The starting design is an 88-residue minibinder that rests its third helix against the target, the ribonuclease VapC from Opitutaceae. All structures and binding outcomes described here come from computational prediction, not from measurement.

Target sequence: MLFDSEFIIRLAGQGGKPWQRRALAFIDANLDAPLYTSRICWTEFAEGCDSPAEVAAALDMFTVLEIDERVAWHASRIGRLLKGRGLHIGDNDIWIAATALAHALPLVSNNAKHFTRVPGLELRAY

Starting binder sequence: MSAFEAFLRRAERRREEFFEELEERGELDEEITELVRELMERNEDPAESIMTRFRESGGSLTREDIEDEADNFFYFILIKVKRRRRAR

Binder Asp68 and Asn72 meet the target around Lys17, while binder Tyr75, Phe76 and Ile79 cover target Leu24. Further along, binder Lys80, Lys82 and Arg86 form salt bridges with target Asp60, Asp28 and Asp32, respectively, and binder Arg83 hydrogen-bonds to the backbone of a target loop. Mutations are always in the binder, and each candidate is compared with its parent, the best design up to that point.

The first candidate carries L8M and D68E. Leu8, in helix 1, has no steady target contact, and Asp68 lies against target Lys17. The candidate is a comparable predicted binder, and the parent stays. Met8 also makes no steady contact, while Glu68 keeps the same charge and neighbor.

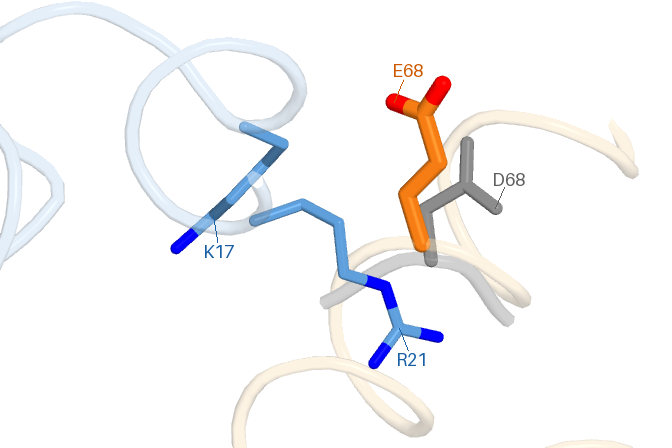
D68E near target Lys17 and Arg21, with the old side chain gray, the new one orange and target residues blue. In every panel, a dashed line is a polar contact in that particular model; the text follows the consensus of the predictions, so the two can differ.

E69Y and N72L alter helix 3, where Glu69 only grazes target Lys17 and Asn72 hydrogen-bonds to target Gln20, Arg21 and the Lys17 backbone. This is a better predicted binder and becomes the parent. Tyr69 packs against target Lys17, Leu72 against Lys17, Gln20 and Arg21, and binder Asp68 gains a salt bridge to Lys17. Covering the carbon-rich stems of these side chains may outweigh the lost hydrogen bonds.

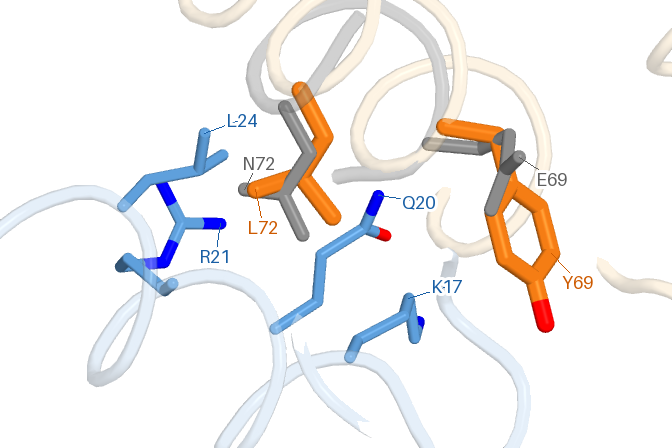
N72L and E69Y with target Lys17, Gln20, Arg21 and Leu24.

D68L and L72R replace that salt-bridging aspartate and the leucine beside it. The result is a much poorer predicted binder, with no reliable placement on the target. Removing an acid and adding a base near target Lys17 and Arg21 probably creates repulsion.

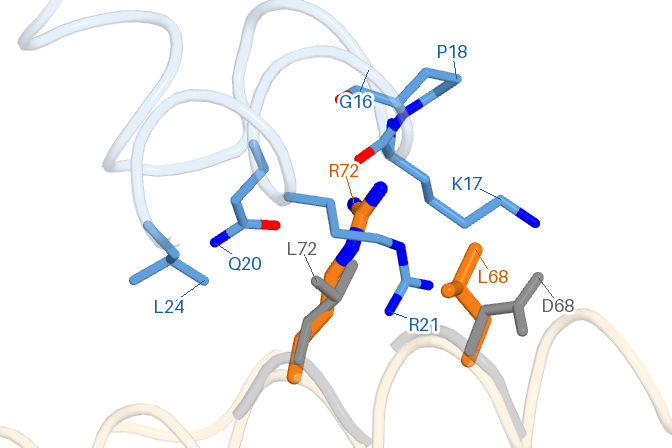
L72R and D68L overlaid on the parent's pose, near target Lys17 and Arg21.

Next come R42L and D65N. Arg42, in helix 2, brushes target Ala57 and Asp60, and Asp65, in helix 3, forms a salt bridge with target Lys17. The pair gives a far poorer predicted binder whose position is uncertain. Asparagine keeps aspartate's shape without its charge, so the lost bridge is a plausible cause, though R42L may contribute.

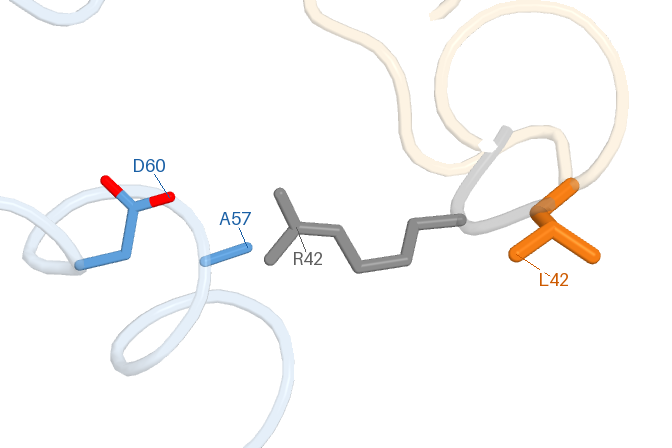
R42L overlaid on the parent's pose, beside target Ala57 and Asp60.

L72P and F76A change the leucine against target Lys17, Gln20 and Arg21 and the phenylalanine against target Leu11, Leu24 and Met61. This candidate is a much poorer predicted binder and lacks a dependable pose. Proline tends to disrupt the middle of a helix, and alanine likely leaves the hydrophobic patch uncovered.

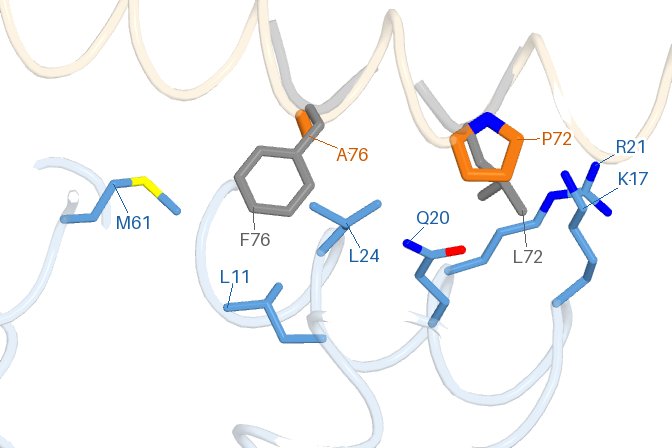
L72P and F76A with target Leu11, Lys17, Gln20, Arg21, Leu24 and Met61.

R42H accompanies K80L. Arg42 is marginal to the interface, whereas Lys80 pairs with target Asp60 and leans on Met61. A far poorer predicted binder results, with no convincing docking. Leucine could suit the methionine but cannot balance the aspartate's charge.

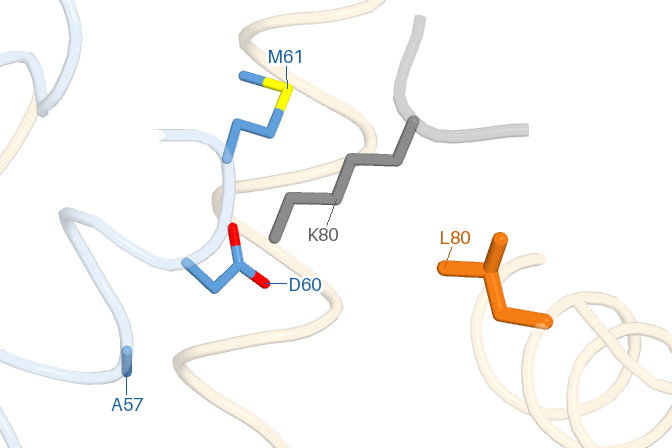
K80L overlaid on the parent's pose, near target Ala57, Asp60 and Met61.

D45P and P46I change two helix 2 residues that have no steady target contact. The candidate is a much better predicted binder and takes over as parent. Pro45 packs against target Ala53 and Glu54, and Ile46 against target Ala12, Ala57 and Ala58. Binder Ser49 and Arg53 gain hydrogen bonds to target Glu54 and Gln14, respectively, and binder Ile50 reaches target Gly13. A branched hydrophobic side chain suits the alanine-rich surface, and the pair appears to recruit helix 2 as a second binding element.

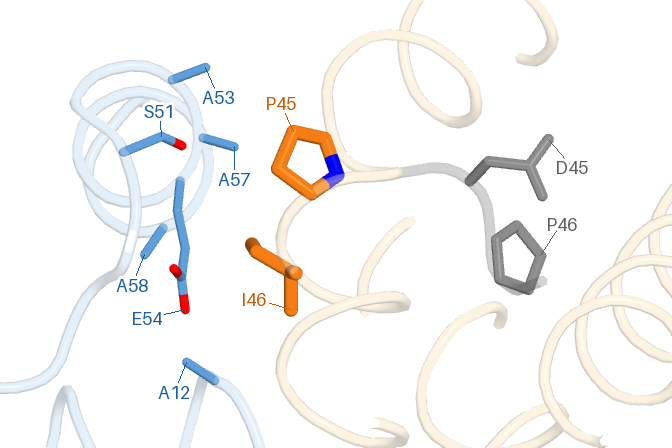
P46I and D45P near target Ala12, Ala53, Glu54, Ala57 and Ala58, with the old binder overlaid on the new pose.

In R53Y with K80F, the outgoing arginine hydrogen-bonds to target Gln14 and the Gly48 backbone, and the lysine binds target Asp60 and the Ala57 backbone. This is a much poorer predicted binder. Tyr53 still touches target Gln14, and Phe80 touches Asp60 and Met61, but the hydrogen bonds and salt bridge at these positions disappear. Small gains elsewhere apparently do not compensate.

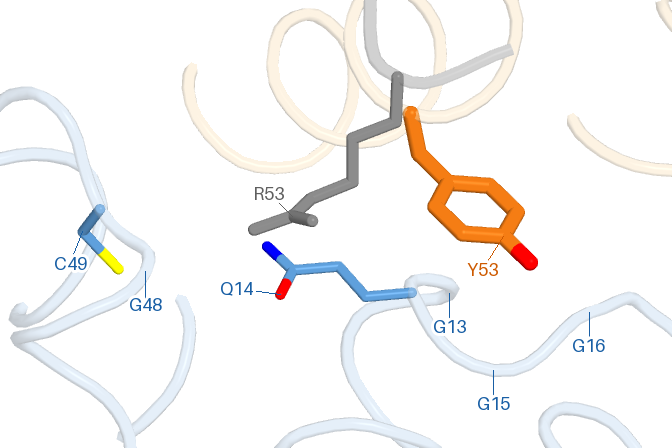
R53Y with target Gly13, Gln14, Gly15, Gly16, Gly48 and Cys49.

D68S and F76H replace a charge partner of target Lys17 and the ring covering target Leu11, Leu24 and Met61. The outcome is a far poorer predicted binder that cannot be placed with confidence. Serine gives up the salt bridge, and histidine is probably too polar for the hydrophobic patch.

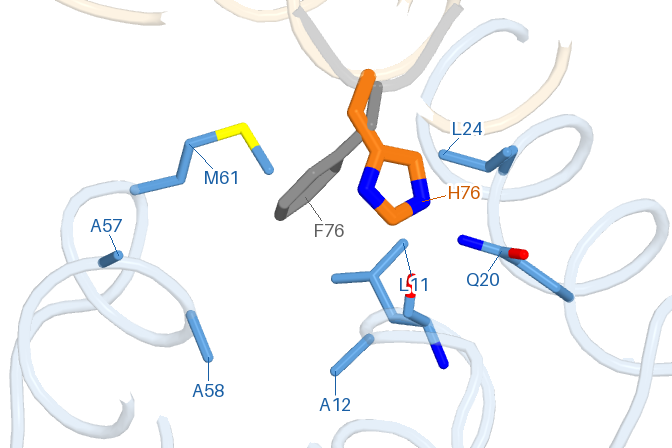
F76H overlaid on the parent's pose, near target Leu11, Leu24 and Met61.

Another candidate combines I50L, T52R and F76M. Ile50 touches target Gly13, Thr52 has no steady contact, and Phe76 covers the same hydrophobic patch. It is a better predicted binder, and all three mutations carry forward. Leu50 reaches target Gly13 and Gln14, while Arg52 forms a salt bridge with target Asp50, which also gains a hydrogen bond from binder Ser49. Met76 keeps only target Leu24, and binder Arg53 loses its hydrogen bond to Gln14. The added helix 2 contacts may explain the gain, but no mutation is tested alone.

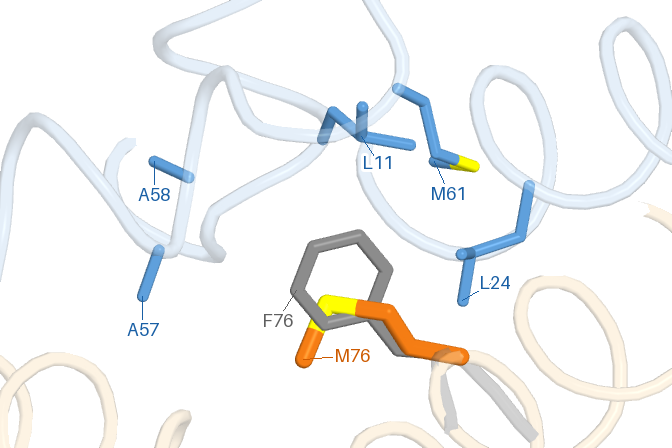
F76M with target Leu11, Leu24, Ala57, Ala58 and Met61.

L50F, D68E and R83K follow. Leu50 lies on target Gly13 and Gln14, Asp68 pairs with target Lys17, and Arg83 bonds to the backbone of target Asn30, Leu31 and Ala33 while touching Leu35 and Met61. The candidate is a poorer predicted binder. Phe50 and Glu68 preserve their contacts, but Lys83 loses target Asn30 and Met61. Lysine's shorter reach may matter, even though binder Arg53 gains salt bridges to target Asp50 and Glu54.

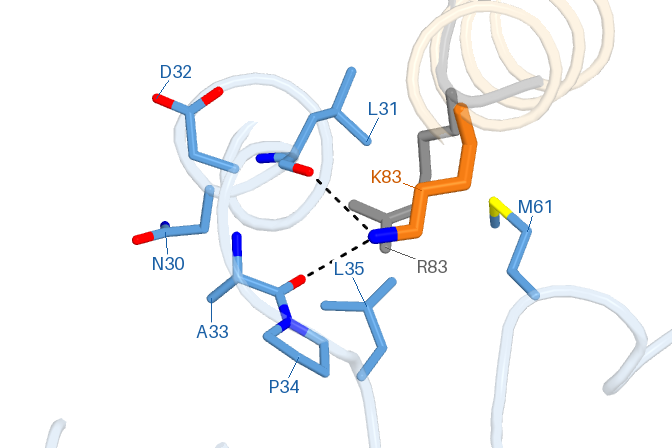
R83K with target Asn30 through Leu35 and Met61.

Y69Q and K82H replace the tyrosine against target Gly16 and Lys17 and the lysine that pairs with target Asp28 and touches Leu31. Together they make a much poorer predicted binder. Gln69 bonds instead to the target Ala12 backbone, His82 scarcely reaches Leu31, and binder Ile46 loses contact with Ala12. Giving up both aromatic packing and a salt bridge likely loosens helix 3.

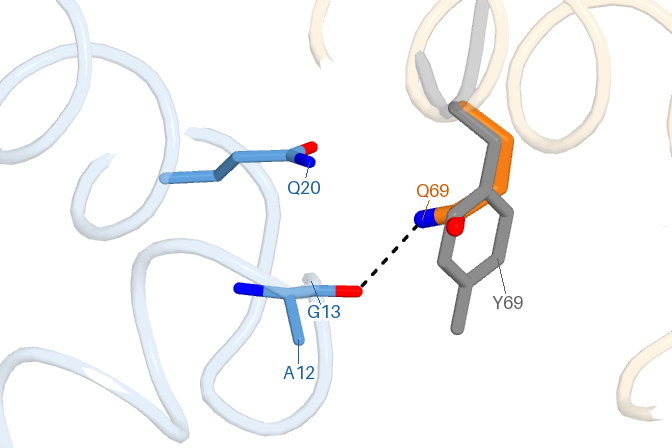
Y69Q near target Ala12, Gly13 and Gln20, with the old binder overlaid on the new pose.

R52N and R53S remove the arginine paired with target Asp50 and the one contacting target Gln14 and Gly48. This is about as good a predicted binder as the parent, which is retained. Asn52 only skims target Asp50, and Ser53 hydrogen-bonds to Gln14. Neither arginine seems essential when small polar residues stand in.

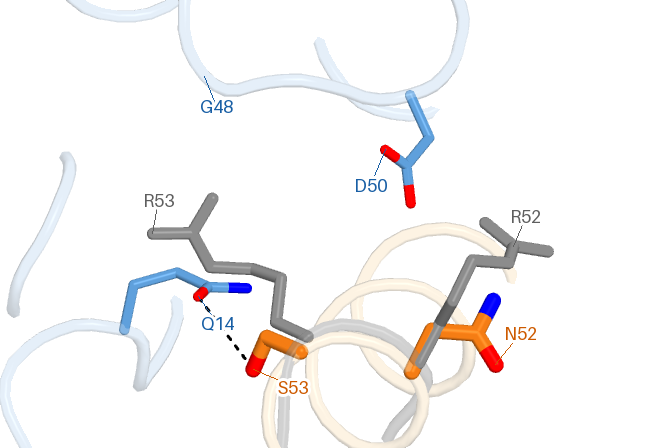
R53S and R52N with target Gln14, Gly48 and Asp50.

R52E and K80N alter the salt-bridge partners of target Asp50 and Asp60. The candidate is a far poorer predicted binder, without a trustworthy pose. Glutamate would face a like charge, and asparagine lacks lysine's charge and reach.

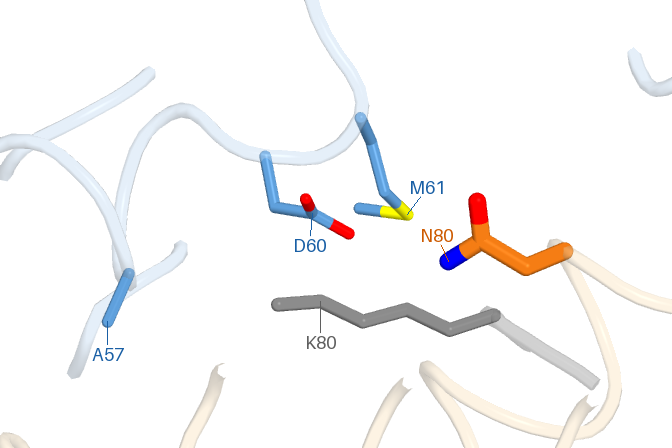
K80N with target Ala57, Asp60 and Met61.

I46V, R53I and L72F arrive together. Ile46 covers the target's alanine patch, Arg53 contacts target Gln14 and Gly48, and Leu72 sits among target Lys17, Gln20, Arg21 and Leu24. They yield a much poorer predicted binder with an unresolved placement. Valine may underfill its site, isoleucine has no side-chain hydrogen bond to offer, and phenylalanine may crowd its neighbors.

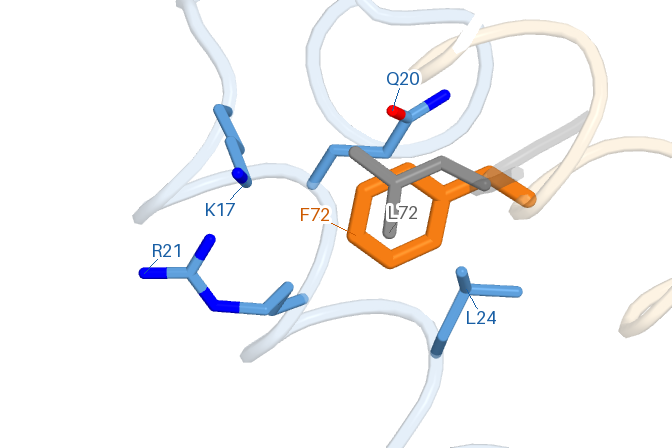
L72F with target Lys17, Gln20, Arg21 and Leu24.

R52K and I79Y change the partner of target Asp50 and the isoleucine against target Leu24 and Asp28. Here the result is a far poorer predicted binder, and its pose is unreliable. Lysine keeps the charge at a position that has tolerated asparagine, so the bulky tyrosine is the likelier cause.

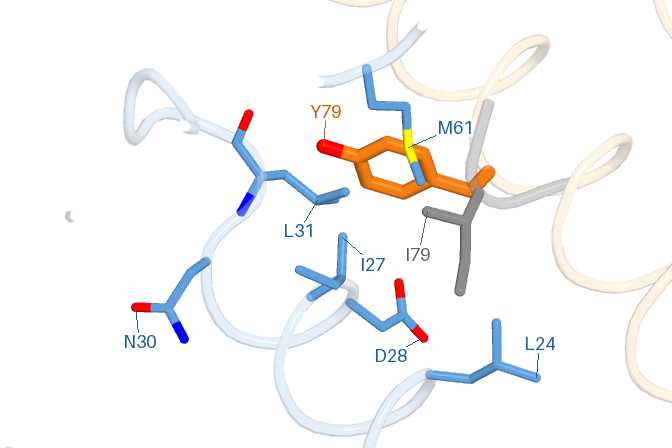
I79Y overlaid on the parent's pose, near target Leu24, Ile27, Asp28 and Leu31.

P45K, L50K and F54L all fall in helix 2. Pro45 rests on target Ala53 and Glu54, Leu50 on target Gly13 and Gln14, and Phe54 grazes Gly13. This candidate is a much poorer predicted binder, and its pose shifts. Lys50 pairs with target Asp50 and Glu54, but Lys45 and Leu54 make no steady contact, and binder Ile46 leaves target Ala12, Ala57 and Ala58. The new salt bridges seem a poor exchange for that packing.

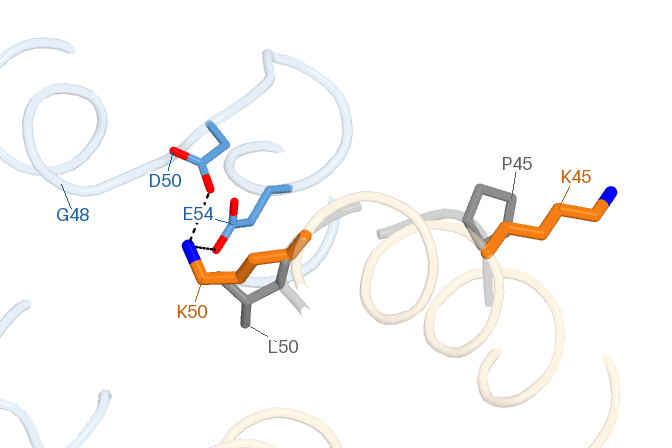
L50K and P45K near target Gly48, Asp50 and Glu54, with the old binder overlaid on the new pose.

R42I, K80H and K82M replace an arginine that brushes target Ala57 and the lysines paired with target Asp60 and Asp28. A much poorer predicted binder emerges, with no credible docking. Histidine is mostly neutral and methionine is uncharged, so both salt bridges are probably forfeited.

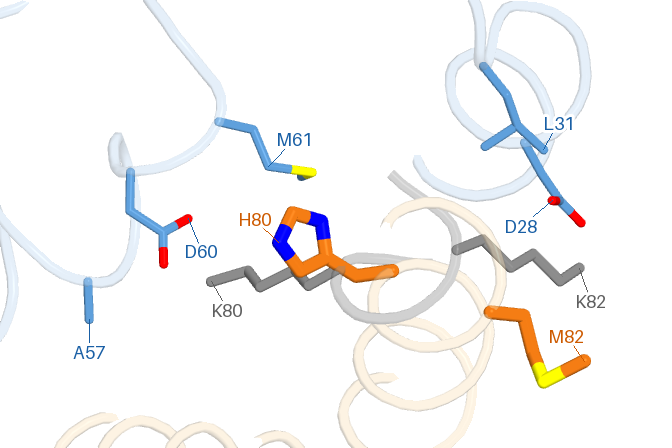
K80H and K82M overlaid on the parent's pose, near target Asp28, Leu31 and Asp60.

L50F and R83K return alongside D65V, changing the contacts with target Gly13 and Gln14, the loop around target Leu31, and target Lys17, respectively. The candidate is a far poorer predicted binder whose placement is uncertain. The same two mutations cost less when combined with D68E, which points to the loss of Asp65's salt bridge.

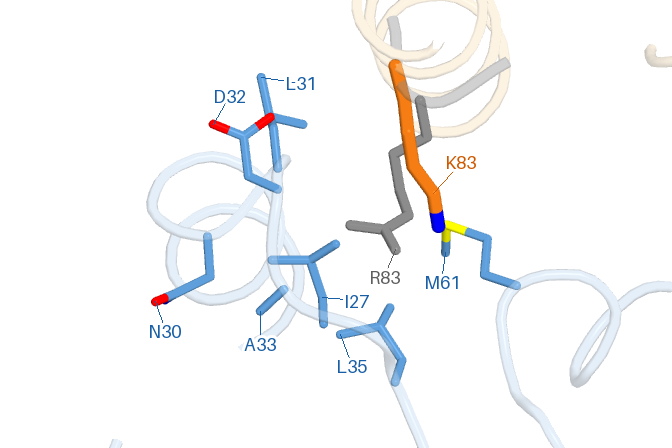
R83K overlaid on the parent's pose, near target Asn30, Leu31, Ala33, Leu35 and Met61.

The best design overall carries D45P, P46I, I50L, T52R, E69Y, N72L and F76M. It is a much better predicted binder than the starting design, and its interface is modelled with confidence.

Final binder sequence: MSAFEAFLRRAERRREEFFEELEERGELDEEITELVRELMERNEPIAESLMRRFRESGGSLTREDIEDYADLFFYMILIKVKRRRRAR

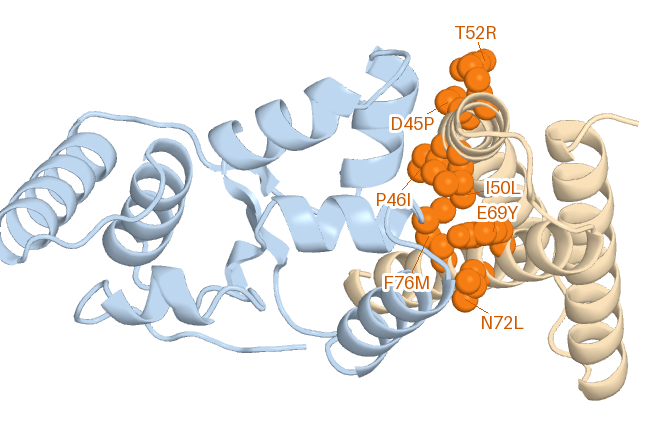
The final complex, with the target pale blue, the binder pale orange and side chains that differ from the start as orange spheres.

The predictions favor a binder that engages this target with two helices, although the paired and triple mutations leave individual contributions uncertain. On helix 2, they favor Pro45 and Ile46 against the target's alanine-rich surface and an aliphatic residue at 50 beside target Gly13 and Gln14. Binder positions 52 and 53 accept either arginines or small polar residues.

On helix 3, the favored arrangement surrounds target Lys17 with acids at 65 and 68, tyrosine at 69 and leucine at 72. Binder Tyr75, methionine or phenylalanine at 76, and Ile79 cover target Leu24. Binder Lys80, Lys82 and Arg86 meet the target's aspartates, and Arg83 holds the loop backbone. The predictions argue against neutralizing positions 65, 68, 80 or 82, placing proline or arginine at 72, enlarging 72 or 79 to an aromatic ring, putting a small or polar residue at 76, or trading helix 2 packing for extra charge.